The target is an ArpU family transcriptional regulator, possibly a single domain of it: MVNLGLFPEIDEVETRKAVSKFLTKDLERLLLMSGHDLLDLKSPQLSQAPGHSNGKNHAEASIIRGLNAEAMVKAVADTIAHCSENSQKVLLGLFIYQKSWYEVQKTLFCEHNKLGYTRQKALYDFADSFDYWQRVNRCEPIIDLHRYK

The starting design is a 72-residue minibinder: MSKKQAKLILFIALAMPDASEENLKKFLDHVEELIKDDPEAMADLEEIKKEKDPKKIKYKMQELYDKHYANQ

Backbone model:
């Protein structure tokens, strides 16, 4: 493939790998951060122990990180919900539920090769639409899952 | 089965817009597989499965998440 410099050249294989890793590994980390910040919201009132005057700023930073992590997981949910029905089933089945290909093929009533194509499309479409849903949910920072040649 | 995975599935379900009763119960079926060995969580989940109104299902799913998984 020749890139004439008119548009960013996306590495499709590396993009799919990045989305797959994000959905199967990075989401758990984001959810842990979200839960941690909710616990910090319910932390005892800031009582000043010696040497702990920065506790207020730490609690605020933890709340902000938790709200950002929660927003990111909401953006993931929005992105999945707004994919085609078949893409949604693949994203949920293979990446969120982590079911076998056979189990997901049964849900889609499709053959192995059709699942392979649907999987590639679902991962692509996720990467393409995820920017919009991050912005809708006011995520900070905005994560770009595309990888470039 | 991992409590972290059940936590993720519940959070995704709660965050998804316009989820139908059928879709919410599919999420619950997958959570059920992961929490079979936690009788308190299973009892709460079975109560949720009796609901038909998606708003009530989401409310009870939020309560289950808060009680069992939000602090994990």
């Amino acid at each position: 493939m020749v890139n004439l410099g008119l548009f960013p050249e996306i590495d499709e294989v590396e993009t799919r790998k990045a989305v797959s890793k994000f959905l199967t590994k990075d989401l758990e980390r984001l959810l842990l951060m979200s839960g941690h910040d909710l616990l910090d919201l319910k932390s005892p009132q800031l009582s000043q122990a010696p040497g702990h005057s920065n506790g207020k700023n730490h609690a605020e930073a933890s709340i902000i990180r938790g709200l950002n992590a929660e927003a990111m997981v909401k953006a993931v949910a929005d992105t999945i919900a707004h994919c085609s029905e078949n893409s949604q089933k693949v994203l949920l089945g293979l990446f969120i539920y982590q079911k076998s290909w056979y189990e997901v093929q049964k849900t889609l009533f499709c053959e192995h090769n059709k699942l392979g194509y649907t999987r590639q499309k679902a991962l692509y479409d996720f990467a393409d639409s995820f920017d919009y849903w991050q912005r809708v949910n006011r995520c900070e920072p905005i994560i770009d899952l595309h990888r470039y040649k | 089965m991992s409590k972290k995975q059940a936590k993720l599935i519940l959070f995704i379900a709660l965050a998804m817009p316009d989820a139908s009763e059928e879709n919410l119960k599919k999420f619950l079926d997958h959570v059920e597989e992961l929490i079979k060995d936690d009788p308190e969580a299973m009892a709460d989940l079975e109560e949720i499965k009796k609901e038909k109104d998606p708003k009530k299902i989401k409310y009870k799913m939020q309560e289950l998440y808060d009680k069992h998984y939000a602090n994990q």

The site is largely helical. The binder's first helix lies against target Leu27, Leu31, Val73, Lys74 and Tyr97, and the following loop covers target Ala77, Ile80 and Ala81. The second helix meets target Leu92, Tyr97 and Lys99. All structures here are computed, so every effect on binding is a prediction, not a measurement.

With F11Y/A15K, predicted binding is stronger. On the first helix, the binder's Tyr11 keeps phenylalanine's contacts with target Leu31 and Val73, while its hydroxyl adds a hydrogen bond to target Ser34. Binder Ala15 touched target Lys74; the longer, positive Lys15 also forms a salt bridge with target Glu70. Either replacement could be responsible, and the pair becomes the working design.

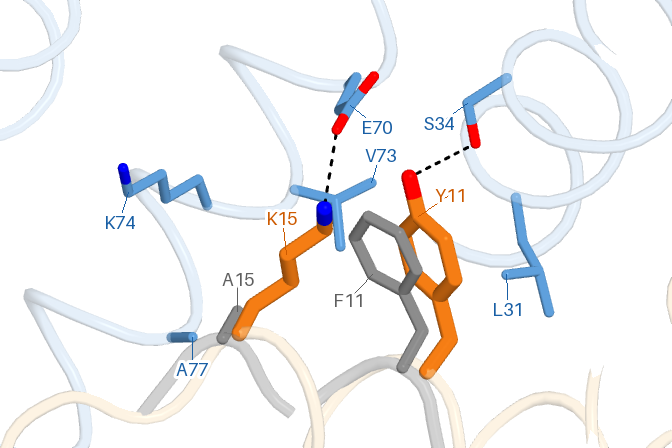
F11Y/A15K near target Leu31, Ser34, Glu70, Val73 and Lys74, with old side chains gray, new ones orange and target residues blue. These views use one predicted model apiece and draw its polar contacts as dashes; the discussion ignores those that don't recur across predictions.

K7R/I9V ranks far worse. Binder Lys7 rested against target Leu31, whereas arginine only grazes Leu31 and Gly35. Valine, a carbon smaller than isoleucine, holds on to target Tyr97 but loses Ile96. Thinner hydrophobic contact may be the cause, though the two effects cannot be separated.

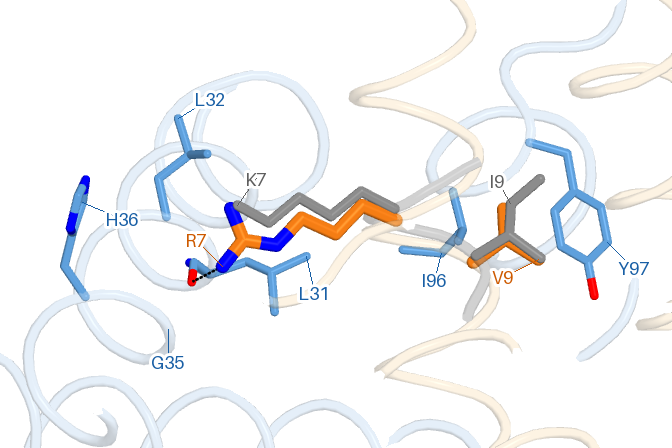
K7R/I9V with target Leu31, Gly35, Ile96 and Tyr97.

The modelled interaction gets stronger with Q5R/Y11F. Binder Gln5 touched target Gln98 and hydrogen-bonded to the Tyr97 backbone. Arginine, longer and charged, instead bonds to the backbones of target Thr24 and Ile96 and forms a salt bridge with Glu28. Restored Phe11 gives up the bond to target Ser34, which therefore seems dispensable, and touches Leu31, Glu70 and Val73. The working design now carries Q5R/A15K.

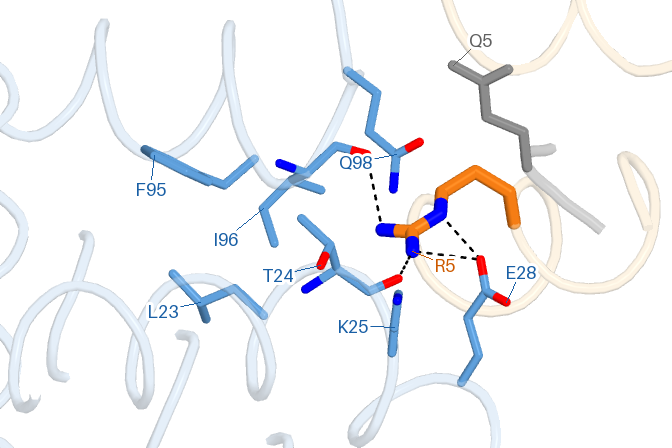
Q5R among target Thr24, Glu28, Ile96 and Gln98.

L8K makes predicted binding much weaker. Binder Leu8 nestles against target Leu27, Glu28 and Leu31, and with lysine there the model cannot place the binder reliably. A charge is probably costly between those leucines, even with a glutamate nearby.

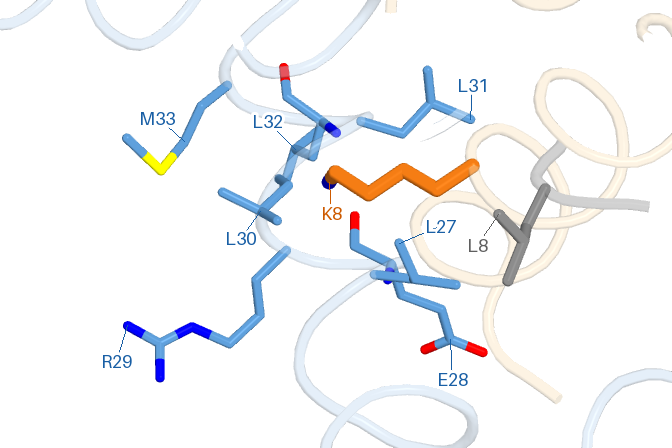
L8K overlaid on the earlier design's pose, beside target Leu27, Glu28 and Leu31.

F11W/P17Y also ranks far worse, with no dependable binding geometry. Binder Phe11 lay on target Leu31, Glu70 and Val73, and Pro17 on target Ala81. Tryptophan may be too bulky, or the loop may miss proline's rigidity.

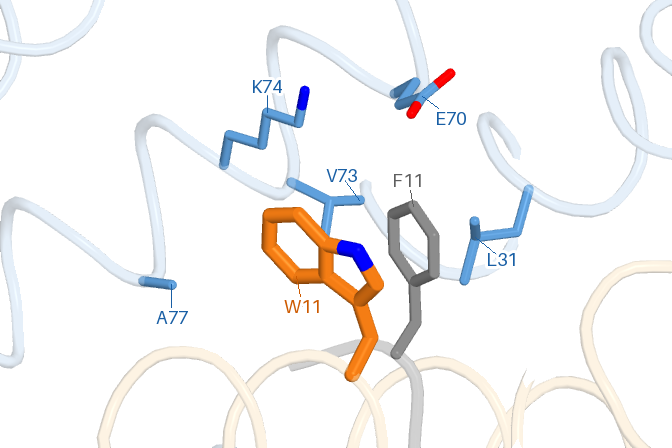
F11W near target Leu31, Glu70 and Val73.

For K4L/H30M, the modelled interaction gets weaker. Binder Lys4 only brushed target Glu28 and Leu32, while leucine settles on Leu31. On the second helix, methionine trades histidine's contact with target Lys99 for Leu92 and Leu108, keeping Tyr97. The binder shifts, and its Arg5 leaves target Thr24 and stops packing on Glu28. The added hydrophobic contacts do not translate into a better design.

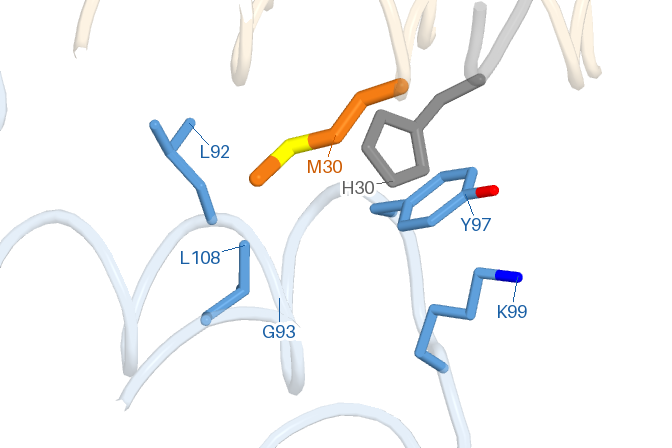
H30M with target Leu92, Tyr97, Lys99 and Leu108.

Predicted binding is much weaker for K7V/E33Q, whose placement on the target is uncertain. Neutral glutamine cannot keep the salt bridge from binder Glu33 to target Lys99. Binder Lys7 now hardly touches target Leu31, but valine is a poorer helix former, so both replacements are suspects.

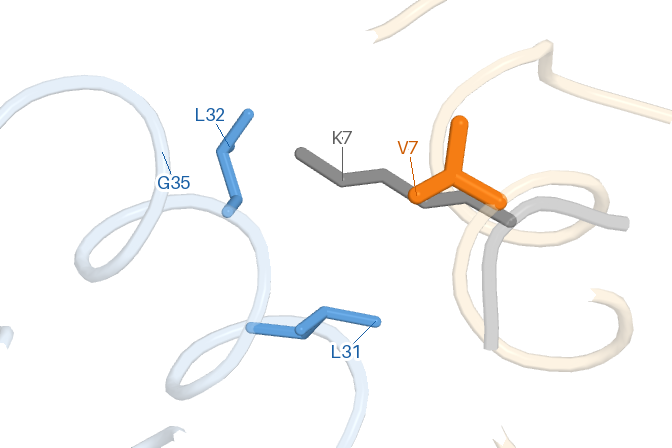
K7V overlaid on the earlier design's pose, near target Leu31, Leu32 and Gly35.

K15R/Y65V ranks far worse and yields no trustworthy complex. Binder Lys15 lay along target Lys74, and arginine keeps its charge with a broader tip. Tyr65, on the binder's fourth helix, scarcely reached target Leu31. These contacts do not explain the drop; losing the large ring might disturb the binder's own fold.

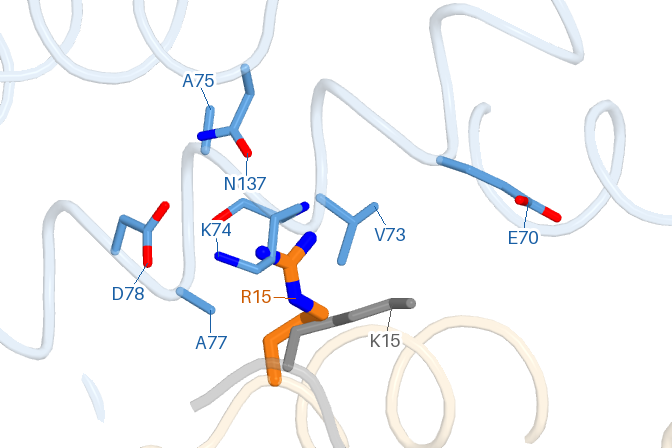
K15R overlaid on the earlier design's pose, near target Glu70, Lys74 and Asp78.

L8A/K26E leaves predicted binding about the same. Alanine retains only a faint touch on target Leu31, losing leucine's contacts with Leu27 and Glu28. On the second helix, binder Glu26 leans on target Tyr97, which lysine hardly reached. One replacement may offset the other, or position 8 may tolerate a small side chain better than a charged one. The working design stays unchanged.

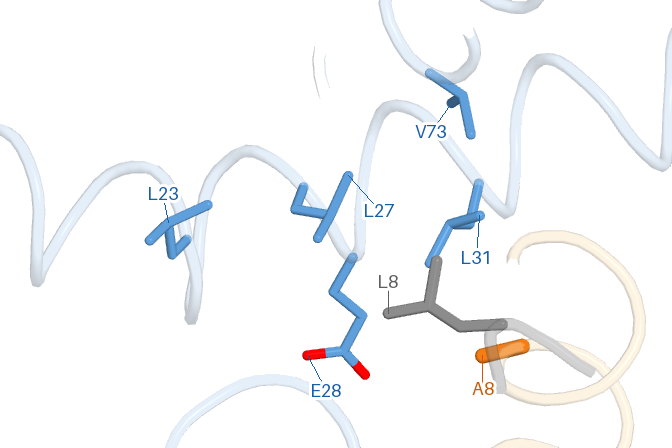
L8A beside target Leu27, Glu28 and Leu31.

With K7N/L8M, the modelled interaction gets much weaker. Methionine meets target Leu27, Glu28 and Leu31 just as leucine did, and asparagine, like lysine, only skims Leu31. Binder Arg5 loses its packing on target Thr24 and its bond to the Ile96 backbone. That loss, or asparagine's poor fit in helices, may contribute.

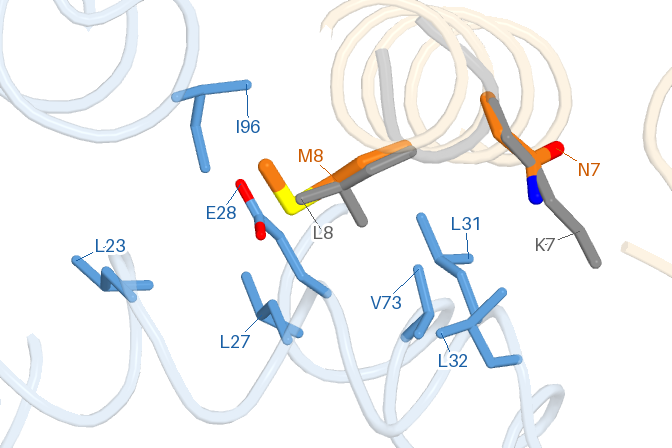
K7N/L8M with target Leu27, Glu28, Leu31 and Ile96.

H30M on its own ranks far worse, and the model finds no convincing placement. Binder His30 sat against target Tyr97 and Lys99, and a flexible, nonpolar chain seems a poor substitute for its polar ring. This suggests that methionine also contributed to the decline with K4L/H30M.

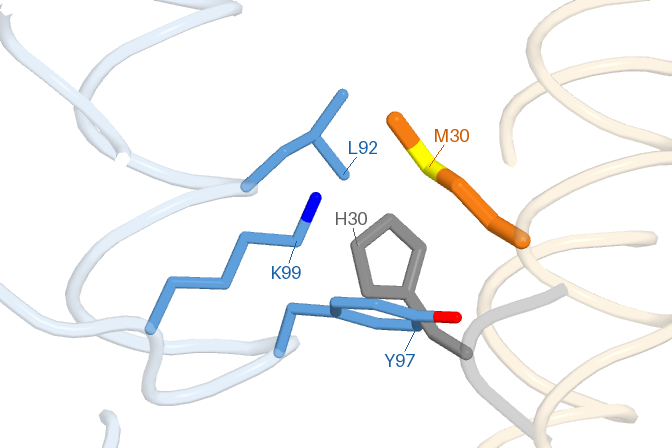
H30M near target Leu92, Tyr97 and Lys99.

Predicted binding is much weaker with K4F/M16Y, again without a reliable arrangement. Binder Lys4 was at the fringe of target Glu28 and Leu32, while Met16 in the loop lay over target Ala77 and Ala81. A rigid ring may fit that surface less well than methionine, though Phe4 could equally be at fault.

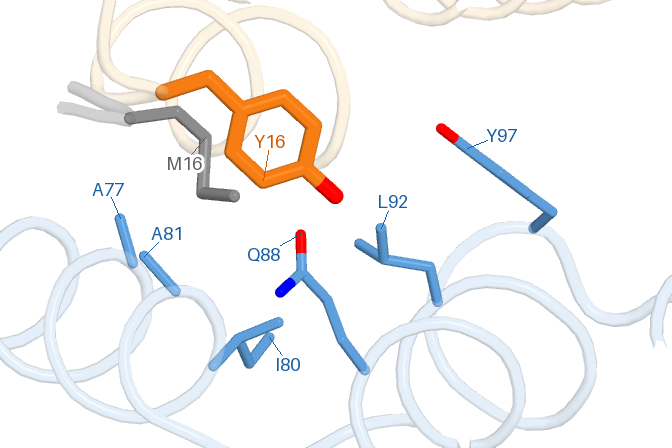
M16Y overlaid on the earlier design's pose, near target Ala77, Ile80, Ala81 and Gln88.

H30Q ranks about level with the working design. Glutamine preserves histidine's contact with target Tyr97, and its amide hydrogen-bonds to target Lys99, which histidine simply rested against. A polar side chain of similar reach appears adequate, but the replacement is not kept.

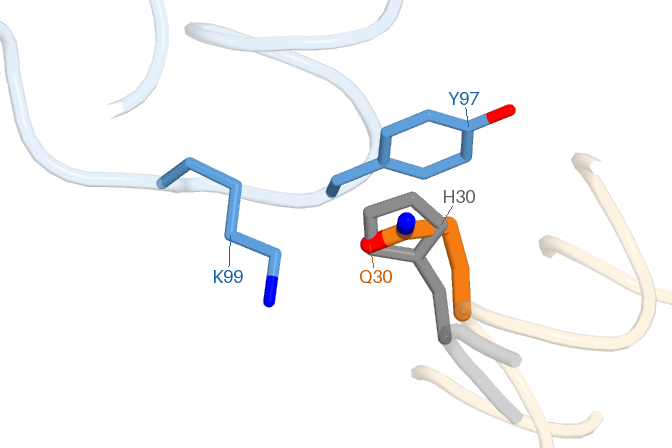
H30Q with target Tyr97 and Lys99.

N71Y/Q72W makes little difference to predicted binding. Neither original residue in the binder's tail contacted the target steadily. Tyrosine now lies on target Leu38, Leu39 and Lys42, hydrogen-bonding to the lysine, and tryptophan covers target Leu32. Pinning down a loose tail may cost as much as these contacts return, and neither replacement is carried forward.

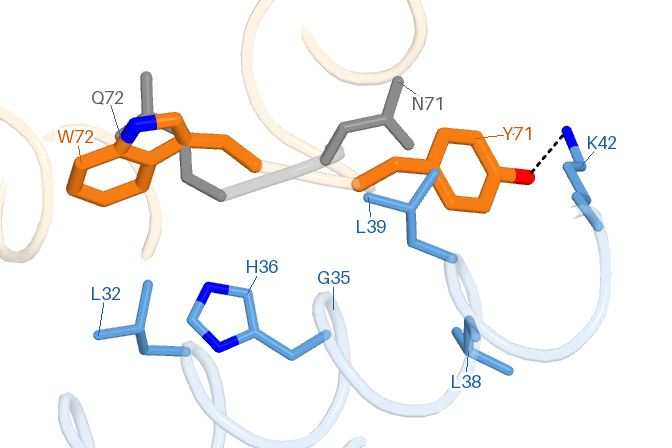
N71Y/Q72W near target Leu32, Leu38, Leu39 and Lys42.

The modelled interaction gets much weaker with I9F/M16L, leaving the binder's position unresolved. Binder Ile9 touched target Tyr97, and Met16 touched target Ala77 and Ala81. Both replacements stay hydrophobic, so shape is the likely issue, whether phenylalanine's bulk or leucine's shorter, branched chain.

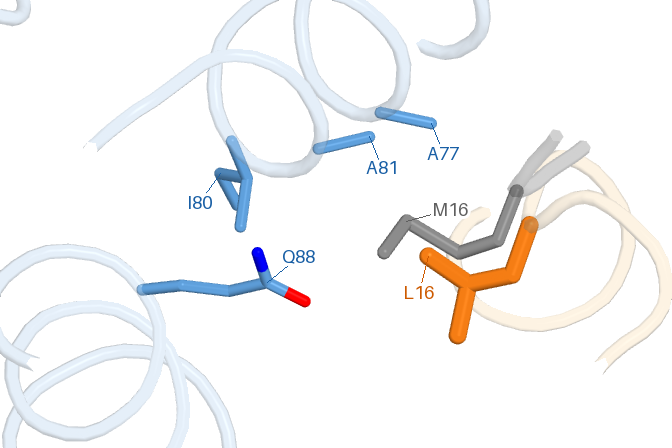
M16L overlaid on the earlier design's pose, beside target Ala77, Ile80 and Ala81.

F27L makes predicted binding stronger. On the binder's second helix, leucine touches target Leu92 and Tyr97, as phenylalanine did. The binder shifts, bringing its Met1 onto target Glu28, Leu31 and Leu32, while its Arg5 leaves target Thr24 and no longer packs on Glu28. The smaller side chain plausibly lets the helices settle more comfortably. The working design becomes Q5R/A15K/F27L.

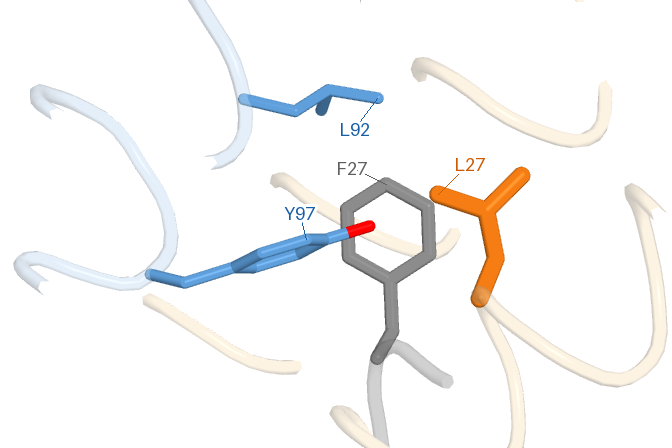
F27L against target Leu92 and Tyr97.

I12F ranks far worse, with no credible docked structure. Binder Ile12, on the first helix, fits among target Ala77, Ile80, Ala81, Leu92 and Ile96. That hydrophobic pocket probably has too little room for an aromatic ring.

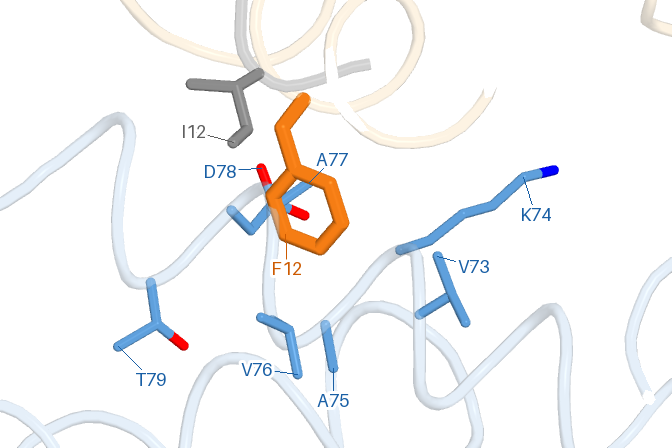
I12F overlaid on the earlier design's pose, near target Val73, Lys74 and Ala77.

With H30N, predicted binding is much weaker. Asparagine keeps histidine's contact with target Tyr97 and adds a hydrogen bond to Lys99, as glutamine did in an earlier background. However, the binder moves: its Met1 loses target Glu28 and Leu31, and its Arg5 exchanges the bond to target Ile96 for a salt bridge with Glu28. The shorter amide may reach Lys99 only at the expense of the fit elsewhere.

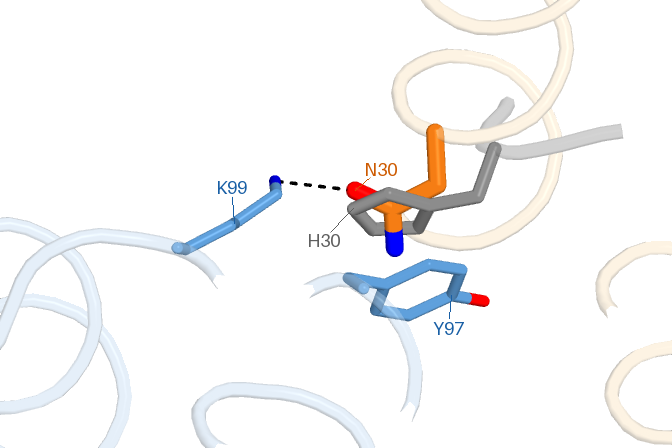
H30N with target Tyr97 and Lys99.

The best design overall is Q5R/A15K/F27L, which ranks far better than the start and has a confidently predicted interface: MSKKRAKLILFIALKMPDASEENLKKLLDHVEELIKDDPEAMADLEEIKKEKDPKKIKYKMQELYDKHYANQ

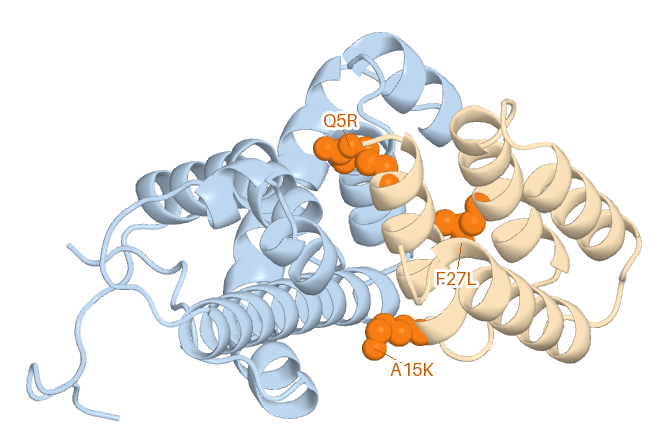
The final complex, with the target pale blue, the binder pale orange and side chains that differ from the start as orange spheres.

The predictions favor a hydrophobic center of closely fitted side chains. Binder Ile12 fills the pocket around target Ile80, Leu92 and Ile96, flanked by Leu8 on target Leu27 and Leu31, Ile9 on target Ile96 and Tyr97, and Phe11 on target Val73 and Lys74. Binder position 27 does better with leucine than phenylalanine against target Leu92 and Tyr97. Met16 and Pro17 cover target Ala81, Gln88 and His82, and are best left in place, although they were changed only in pairs.

Around that center, the models favor long polar side chains. In the final complex, binder Arg5 hydrogen-bonds to target Gln98 and the Ile96 backbone, and Lys4 to target His36 and the Ser34 backbone. Binder Lys7, Lys15 and Glu33 form salt bridges with target Glu70, Asp78 and Lys99, respectively, though none was tested alone. Beside target Tyr97, position 30 suits histidine or glutamine.

The clearest replacements to avoid are lysine at binder position 8, phenylalanine at 12, and methionine or asparagine at 30. Every pair that replaced Lys7 also ranks far worse, and aromatic contacts from the tail bring no predicted gain.